Side-chain swaps in a nanobody against a Paenibacillus LexA-type protein

The starting design is a nanobody that sits with all three CDR loops against its target, a LexA repressor DNA-binding domain-containing protein from Paenibacillus.

Target sequence: MKPLSKRQYAALQAIIKLSEDHGYPPTVREIMKEIELTSSSTVQVLLDKLEAKGYIKREGKTPRALTVLIRA

Starting nanobody: QVQLVETGGGLVQAGGSLRLSCAASGNLSNILQTGWYRQAPGKQRELVAAIIGRSFKVYADSVQGRFTISRDNAKNAVYLQMNSLTPEDTAVYFCNAMILISVESPEIEDYWGQGTQVTVSS

The predicted pose of the binder on its target:
């Protein structure tokens, strides 16, 4: 169990919601719009922290390389 | 507290089918993800299939097209339909849930079942 900041949790919730709504993972830009951030670097840092904590995984460098995963 | 109990494992011949069930009880109001993992002897536990949020399904490449995950919200149950089984599917299968346990200071916890053995003979 690892606590999340409110902003990290908001990013995780956005990823889940957008994945459900679309049927495929969101891009960084779509996450930015959902949680109302204007900086892609800020969102990238949030994603880095979520991945380090095991809540997401990123495969490759495509815009939709993101997925929500429980630690394998 | 959440408890997960798997059923439906057993011995089956190659080419056969099994349906695994995972019954969930306890405080289920904030489930973020449910899924199935498996672990074969001497191997790491691996994701088989998951439902993320309400309806977004993901599958491991090795099971895509053969396995189907589903959920019955009325029964608080998650299922894994396994078709066209091969000996390489032999493993202990675990049900898992990722649950939000605190909203104000967000905390997420994993719950695991005890596992059910699936053995596929040639």

Numbering runs sequentially along each chain rather than by an antibody scheme. CDR2 lies against the target helix bearing I16 and E20 and the loop after it. CDR3 reaches the target's N-terminus, Y9 and Y55, and joins CDR1 and the framework around target I70. All structures, and all effects of swaps on binding, are computed rather than measured.

The first candidate carries S55→T in CDR2 and P106→V in CDR3, and is predicted to strengthen binding. T55 keeps serine's backbone hydrogen bond to target E20. V106 loses proline's backbone bond to target L4 but packs against L4 and K6 as well as Y9. Nearby, binder E104, I108 and D110 gain contacts with target K6, Y9 and M1, respectively. Removing proline may let the loop settle, though neither swap is tested alone. Both are carried forward.

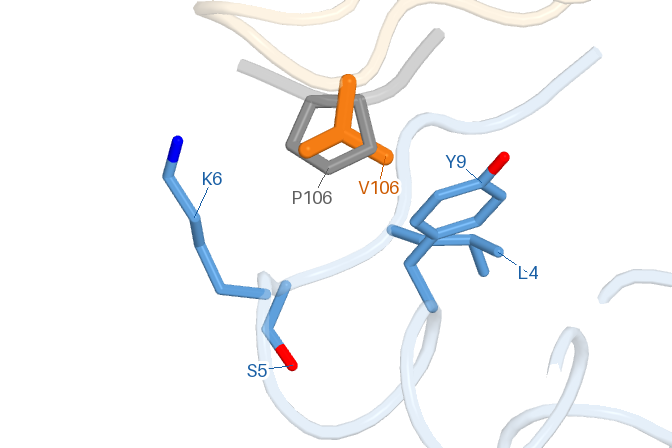
P106→V beside target L4, K6 and Y9, with the old side chain gray, the new one orange and target residues blue. Throughout, dashed lines are the polar contacts of just the one model drawn; the discussion ignores those that don't recur across predictions.

Swapping V106→I and I108→T makes predicted binding much weaker than in the best design so far. Both original residues touch target Y9, and I108 also meets target Y55. Threonine may be too polar for this aromatic patch, or isoleucine too bulky at 106, but the candidate has no reliable pose from which to read new contacts.

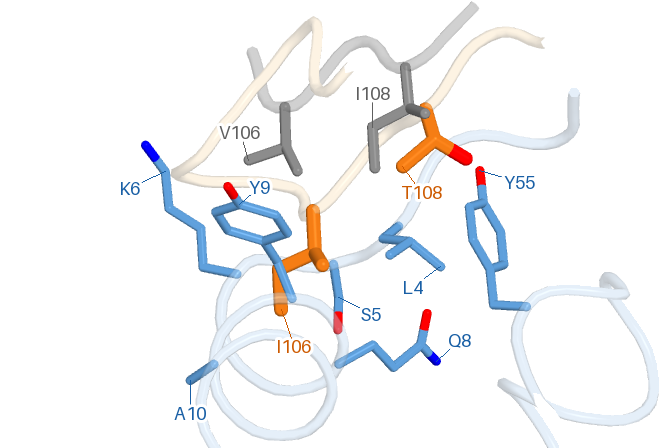
V106→I and I108→T overlaid on the earlier pose, near target L4, Y9 and Y55.

In CDR2, G53→N with R54→Q is predicted to weaken binding greatly. G53 grazes target I16 and E20, and R54 makes a backbone hydrogen bond to E20. The candidate cannot be placed confidently; the turn may need glycine's flexibility, or a positive charge near the glutamate.

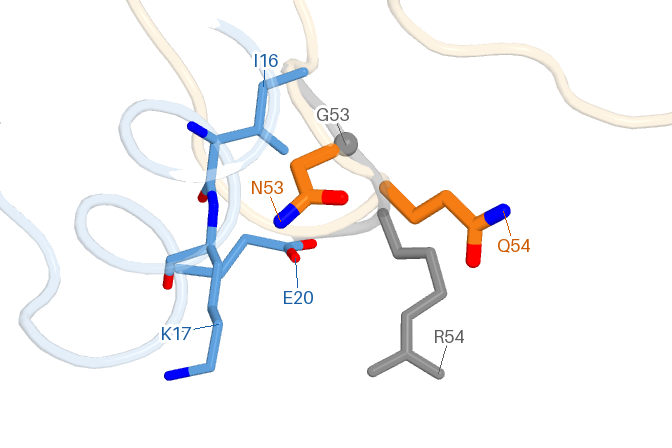
G53→N and R54→Q overlaid on the earlier pose, near target I16, K17 and E20.

With F56→Y and D110→E, predicted binding is far weaker. F56 rests on target S19, E20 and the G23–P25 loop, while D110 lies against target M1. Both swaps are conservative, and without a dependable structure the contacts do not explain the loss.

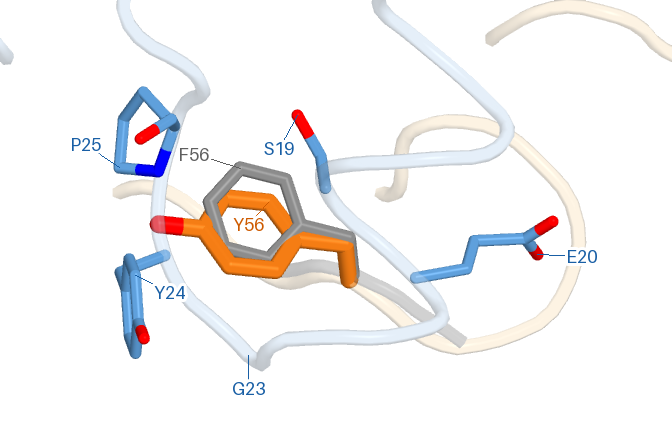
F56→Y overlaid on the earlier pose, near target S19, E20 and Y24.

The pair Q33→N and L100→D sharply weakens predicted binding. Q33 touches target L69 and L100 touches target Y9, but where their replacements sit is uncertain. Putting a carboxylate where leucine covers an aromatic ring is a plausible cost.

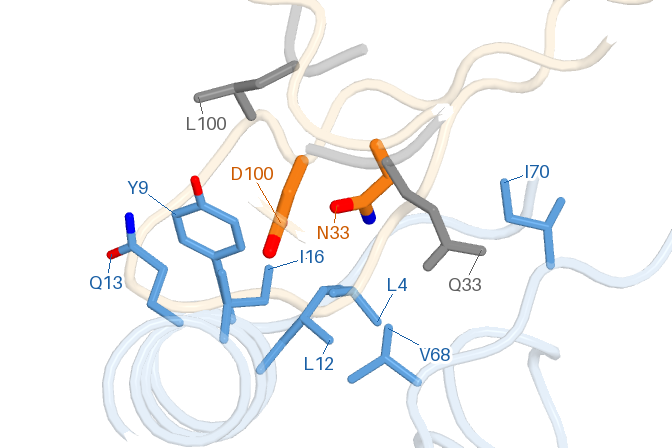
Q33→N and L100→D overlaid on the earlier pose, near target Y9, V68 and I70.

A candidate with R54→K and M98→I has stronger predicted binding. Lysine preserves both the positive charge and the backbone hydrogen bond to target E20. In CDR3, residue 98 trades contact with target Y55 for contact with target R71, suggesting that a compact, branched side chain suits the target's C-terminal stretch. The two swaps enter the best design so far together.

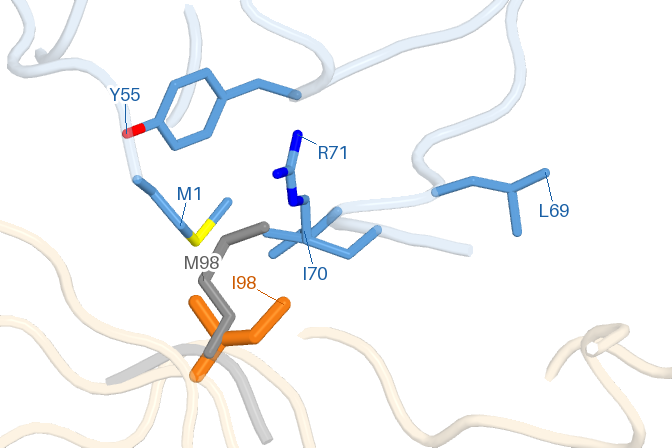
M98→I among target M1, Y55, L69, I70 and R71.

Combining S105→R and V106→L is predicted to weaken binding severely. S105 only brushes target L4, whereas V106 nestles among target L4, K6 and Y9. No trustworthy pose emerges. Leucine may fit that space poorly, or arginine may be repelled by the target's basic N-terminal region.

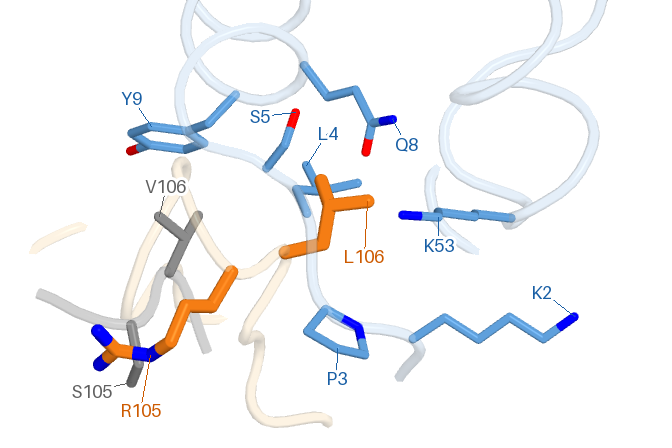
S105→R and V106→L overlaid on the earlier pose, near target K2, L4 and Y9.

Predicted binding is also much weaker with Q33→F and I98→W. F33 packs against target I70, which glutamine only skims. W98 gives up target R71 and spreads over M1, Y55 and V68–I70. Binder Y37 and I108 gain contacts too, but V106 loses its packing against target L4. The large rings may push CDR3 out of position, so touching more of the target need not help.

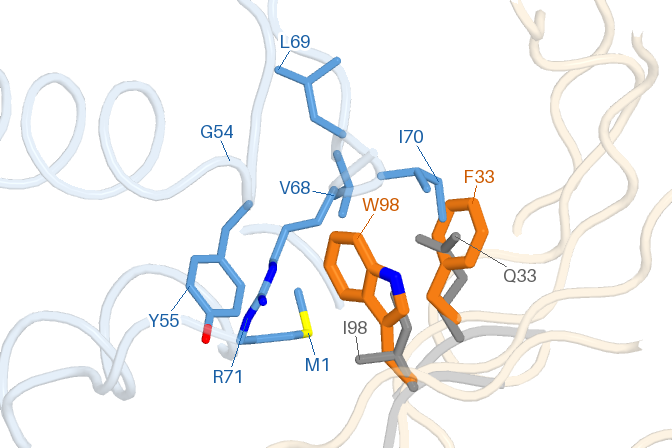
Q33→F and I98→W among target M1, Y55 and V68–R71.

The swaps K54→D and I98→V greatly weaken predicted binding, and the pose becomes uncertain. Aspartate would bring a negative charge to the position that bonds with target E20, inviting repulsion. Valine shortens the side chain resting on target R71. Either could be responsible.

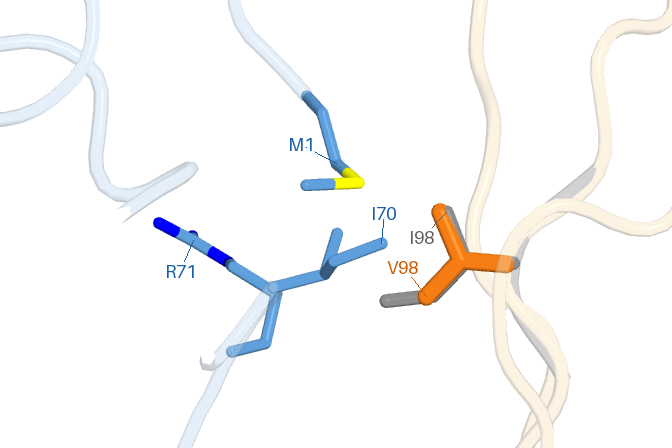
I98→V overlaid on the earlier pose, near target M1, I70 and R71.

When Q33→K accompanies F56→Y, predicted binding is far weaker. Q33 lightly touches the hydrophobic target stretch V68–I70, where a charged lysine may be unwelcome. The candidate has no credible placement, so tyrosine's fit in phenylalanine's site by target Y24 cannot be judged.

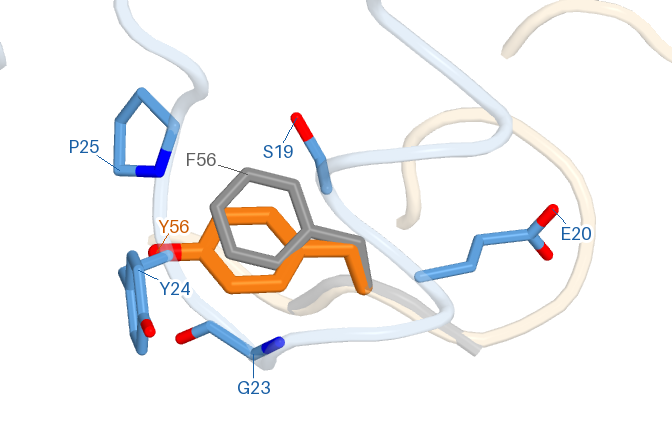
F56→Y overlaid on the earlier pose, near target G23, Y24 and P25.

Together, Q33→S, F56→Y, I101→V and S105→T are predicted to strengthen binding greatly. S33 packs against target L69, turning a glancing contact into a steady one. Y56 retains phenylalanine's contacts except target P25. Residue 101 has no lasting target contact before or after, and T105 remains marginal, near target P3 and L4. Elsewhere, binder I52 gains target L69, and V106 forms a backbone-to-backbone hydrogen bond with target L4.

A small, neutral residue at 33 may allow a closer approach, although no swap can be credited individually. Tyrosine is evidently acceptable at 56 here, which shifts suspicion to its earlier partners, D110→E and Q33→K. All four swaps are kept.

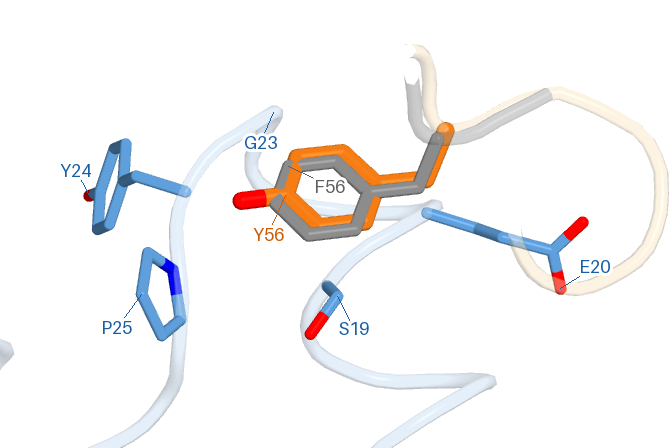
F56→Y beside target S19, E20, G23, Y24 and P25.

Against this new best design so far, I52→F, E104→W, V106→W and D110→E make predicted binding much weaker. I52 fits against target I16, V68 and L69, and V106 against L4, K6 and Y9, so rings may crowd both sites. Glutamate could disturb D110's salt bridge with target R71, while E104 has only a faint contact with target K6 to lose. No firm pose distinguishes these possibilities.

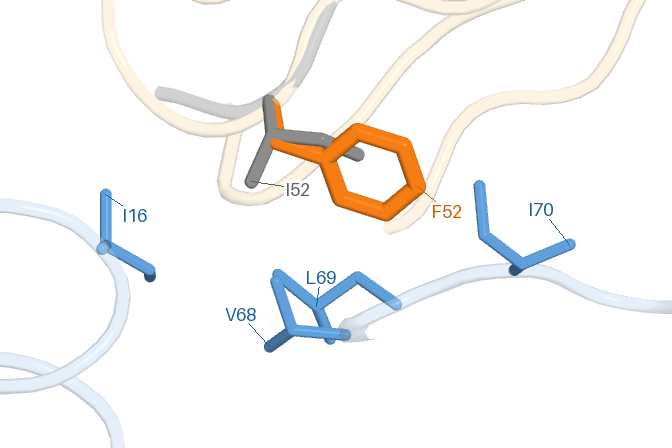
I52→F overlaid on the earlier pose, near target I16, V68 and L69.

The set S33→D, N96→Q, L100→S and E104→R is predicted to weaken binding sharply, and its contacts cannot be assigned. N96 and E104 only skim target R71 and K6, respectively. Likelier causes are the charge introduced beside target L69 at position 33 and the loss of leucine's packing against target Y9.

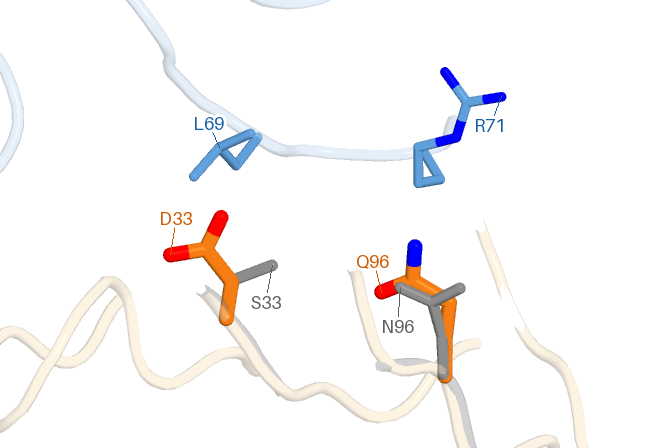
S33→D and N96→Q overlaid on the earlier pose, near target L69 and R71.

With I52→Y, V103→D, V106→Q and I108→Y, predicted binding is far weaker and the placement unreliable. V103 is peripheral, but I52 covers a hydrophobic patch, and V106 and I108 pack around target Y9 while pairing with the backbones of target L4 and M1. Larger, more polar side chains probably disrupt these fits.

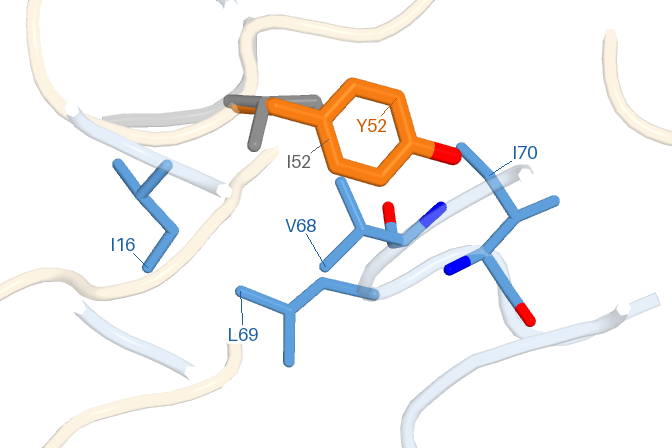
I52→Y overlaid on the earlier pose, near target I16, V68 and L69.

Introducing V103→E and E107→K leaves predicted binding about the same. E103 grazes target K6 as valine does, and K107 loses glutamate's slight contact with target P3. These edge positions probably face enough solvent to accommodate the new charges. Neither swap is kept.

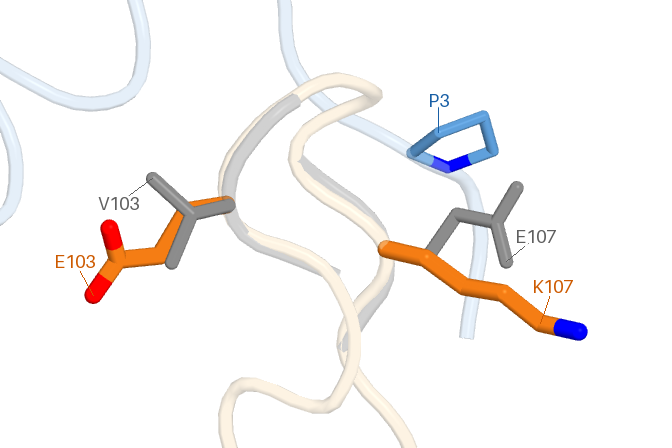
V103→E and E107→K, shown with target P3.

A candidate combining Y56→W, E104→D, V106→I and D110→Y has much weaker predicted binding and no well-defined pose. Tyrosine cannot replace D110's salt bridge to target R71, and the larger residues at 56 and 106 may crowd target Y24 and Y9. Shortening the peripheral E104 seems a less likely cause.

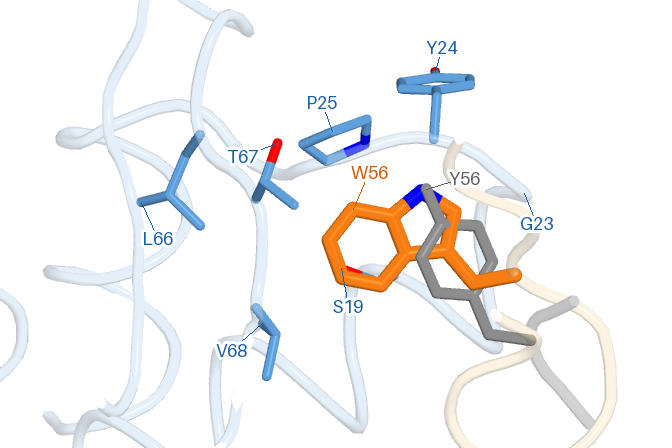
Y56→W beside target S19, Y24, P25 and V68.

Pairing S33→D with Y56→H is predicted to weaken binding greatly. The new contacts are uncertain, but aspartate again puts a charge where serine meets target L69. Histidine also offers a smaller, more polar ring to the surface around target G23 and Y24.

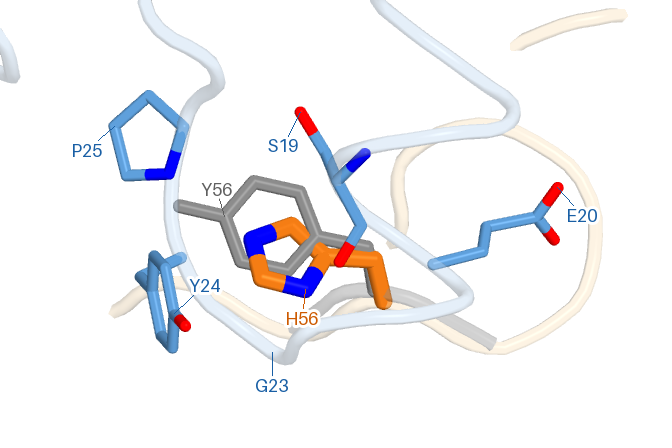
Y56→H overlaid on the earlier pose, near target S19, G23 and Y24.

After L32→Y, I52→F, Y56→S and E107→Y, predicted binding is far weaker, with no convincing placement. L32 and E107 make only light contacts beforehand. The loss more plausibly comes from removing the ring that covers target G23 and Y24, or from crowding target I16 and V68 with phenylalanine.

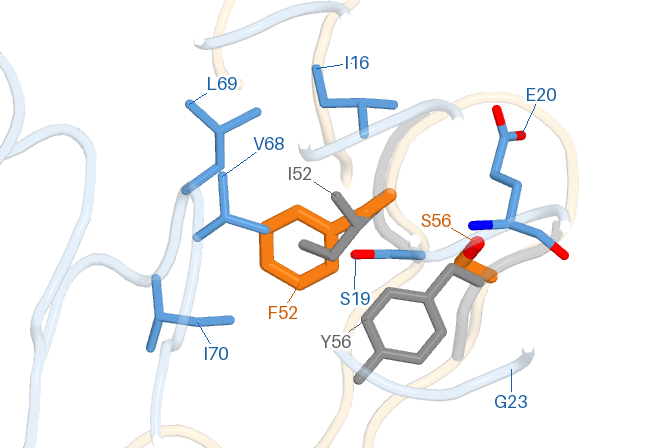
I52→F and Y56→S overlaid on the earlier pose, near target I16, E20 and V68.

The best design overall carries Q33→S, R54→K, S55→T, F56→Y, M98→I, I101→V, S105→T and P106→V. Its predicted binding is much stronger than that of the starting design, and its interface is modelled with confidence.

Final nanobody: QVQLVETGGGLVQAGGSLRLSCAASGNLSNILSTGWYRQAPGKQRELVAAIIGKTYKVYADSVQGRFTISRDNAKNAVYLQMNSLTPEDTAVYFCNAIILVSVETVEIEDYWGQGTQVTVSS

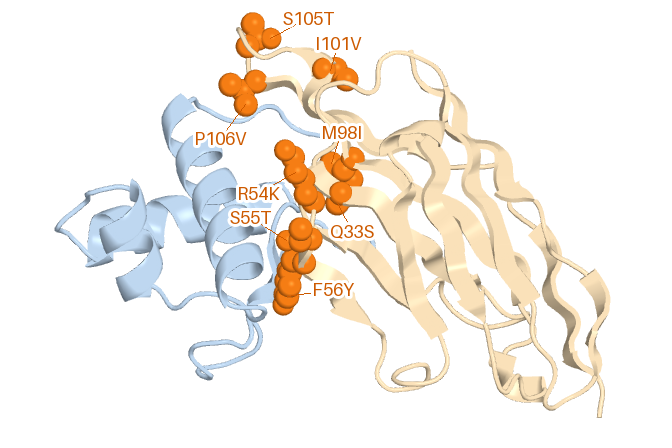
The whole final complex, with the target pale blue, the binder pale orange and side chains that differ from the start as orange spheres.

The predictions favor a binder that holds three parts of this target. At the target's N-terminus and Y9, they favor aliphatic CDR3 residues: L100, V106 and I108, the latter two also bonding to the target backbone. Around target I16–Y24, they favor I52, an aromatic Y or F at 56, and hydrogen bonds to target E20 from a basic residue at 54 and a small hydroxyl-bearing one at 55. Along target V68–A72, they favor a small, neutral S33, a compact I98 and a salt bridge from D110 to target R71, supported by framework Y37, L47 and W112.

Binder positions 103 and 107 appear to tolerate charge. The changes to avoid, all inferred from combined swaps, are added bulk at 52 or 106, large rings at 33 and 98, charge at 33, an acid at 54, polar replacements at 100 or 108, and replacement of D110.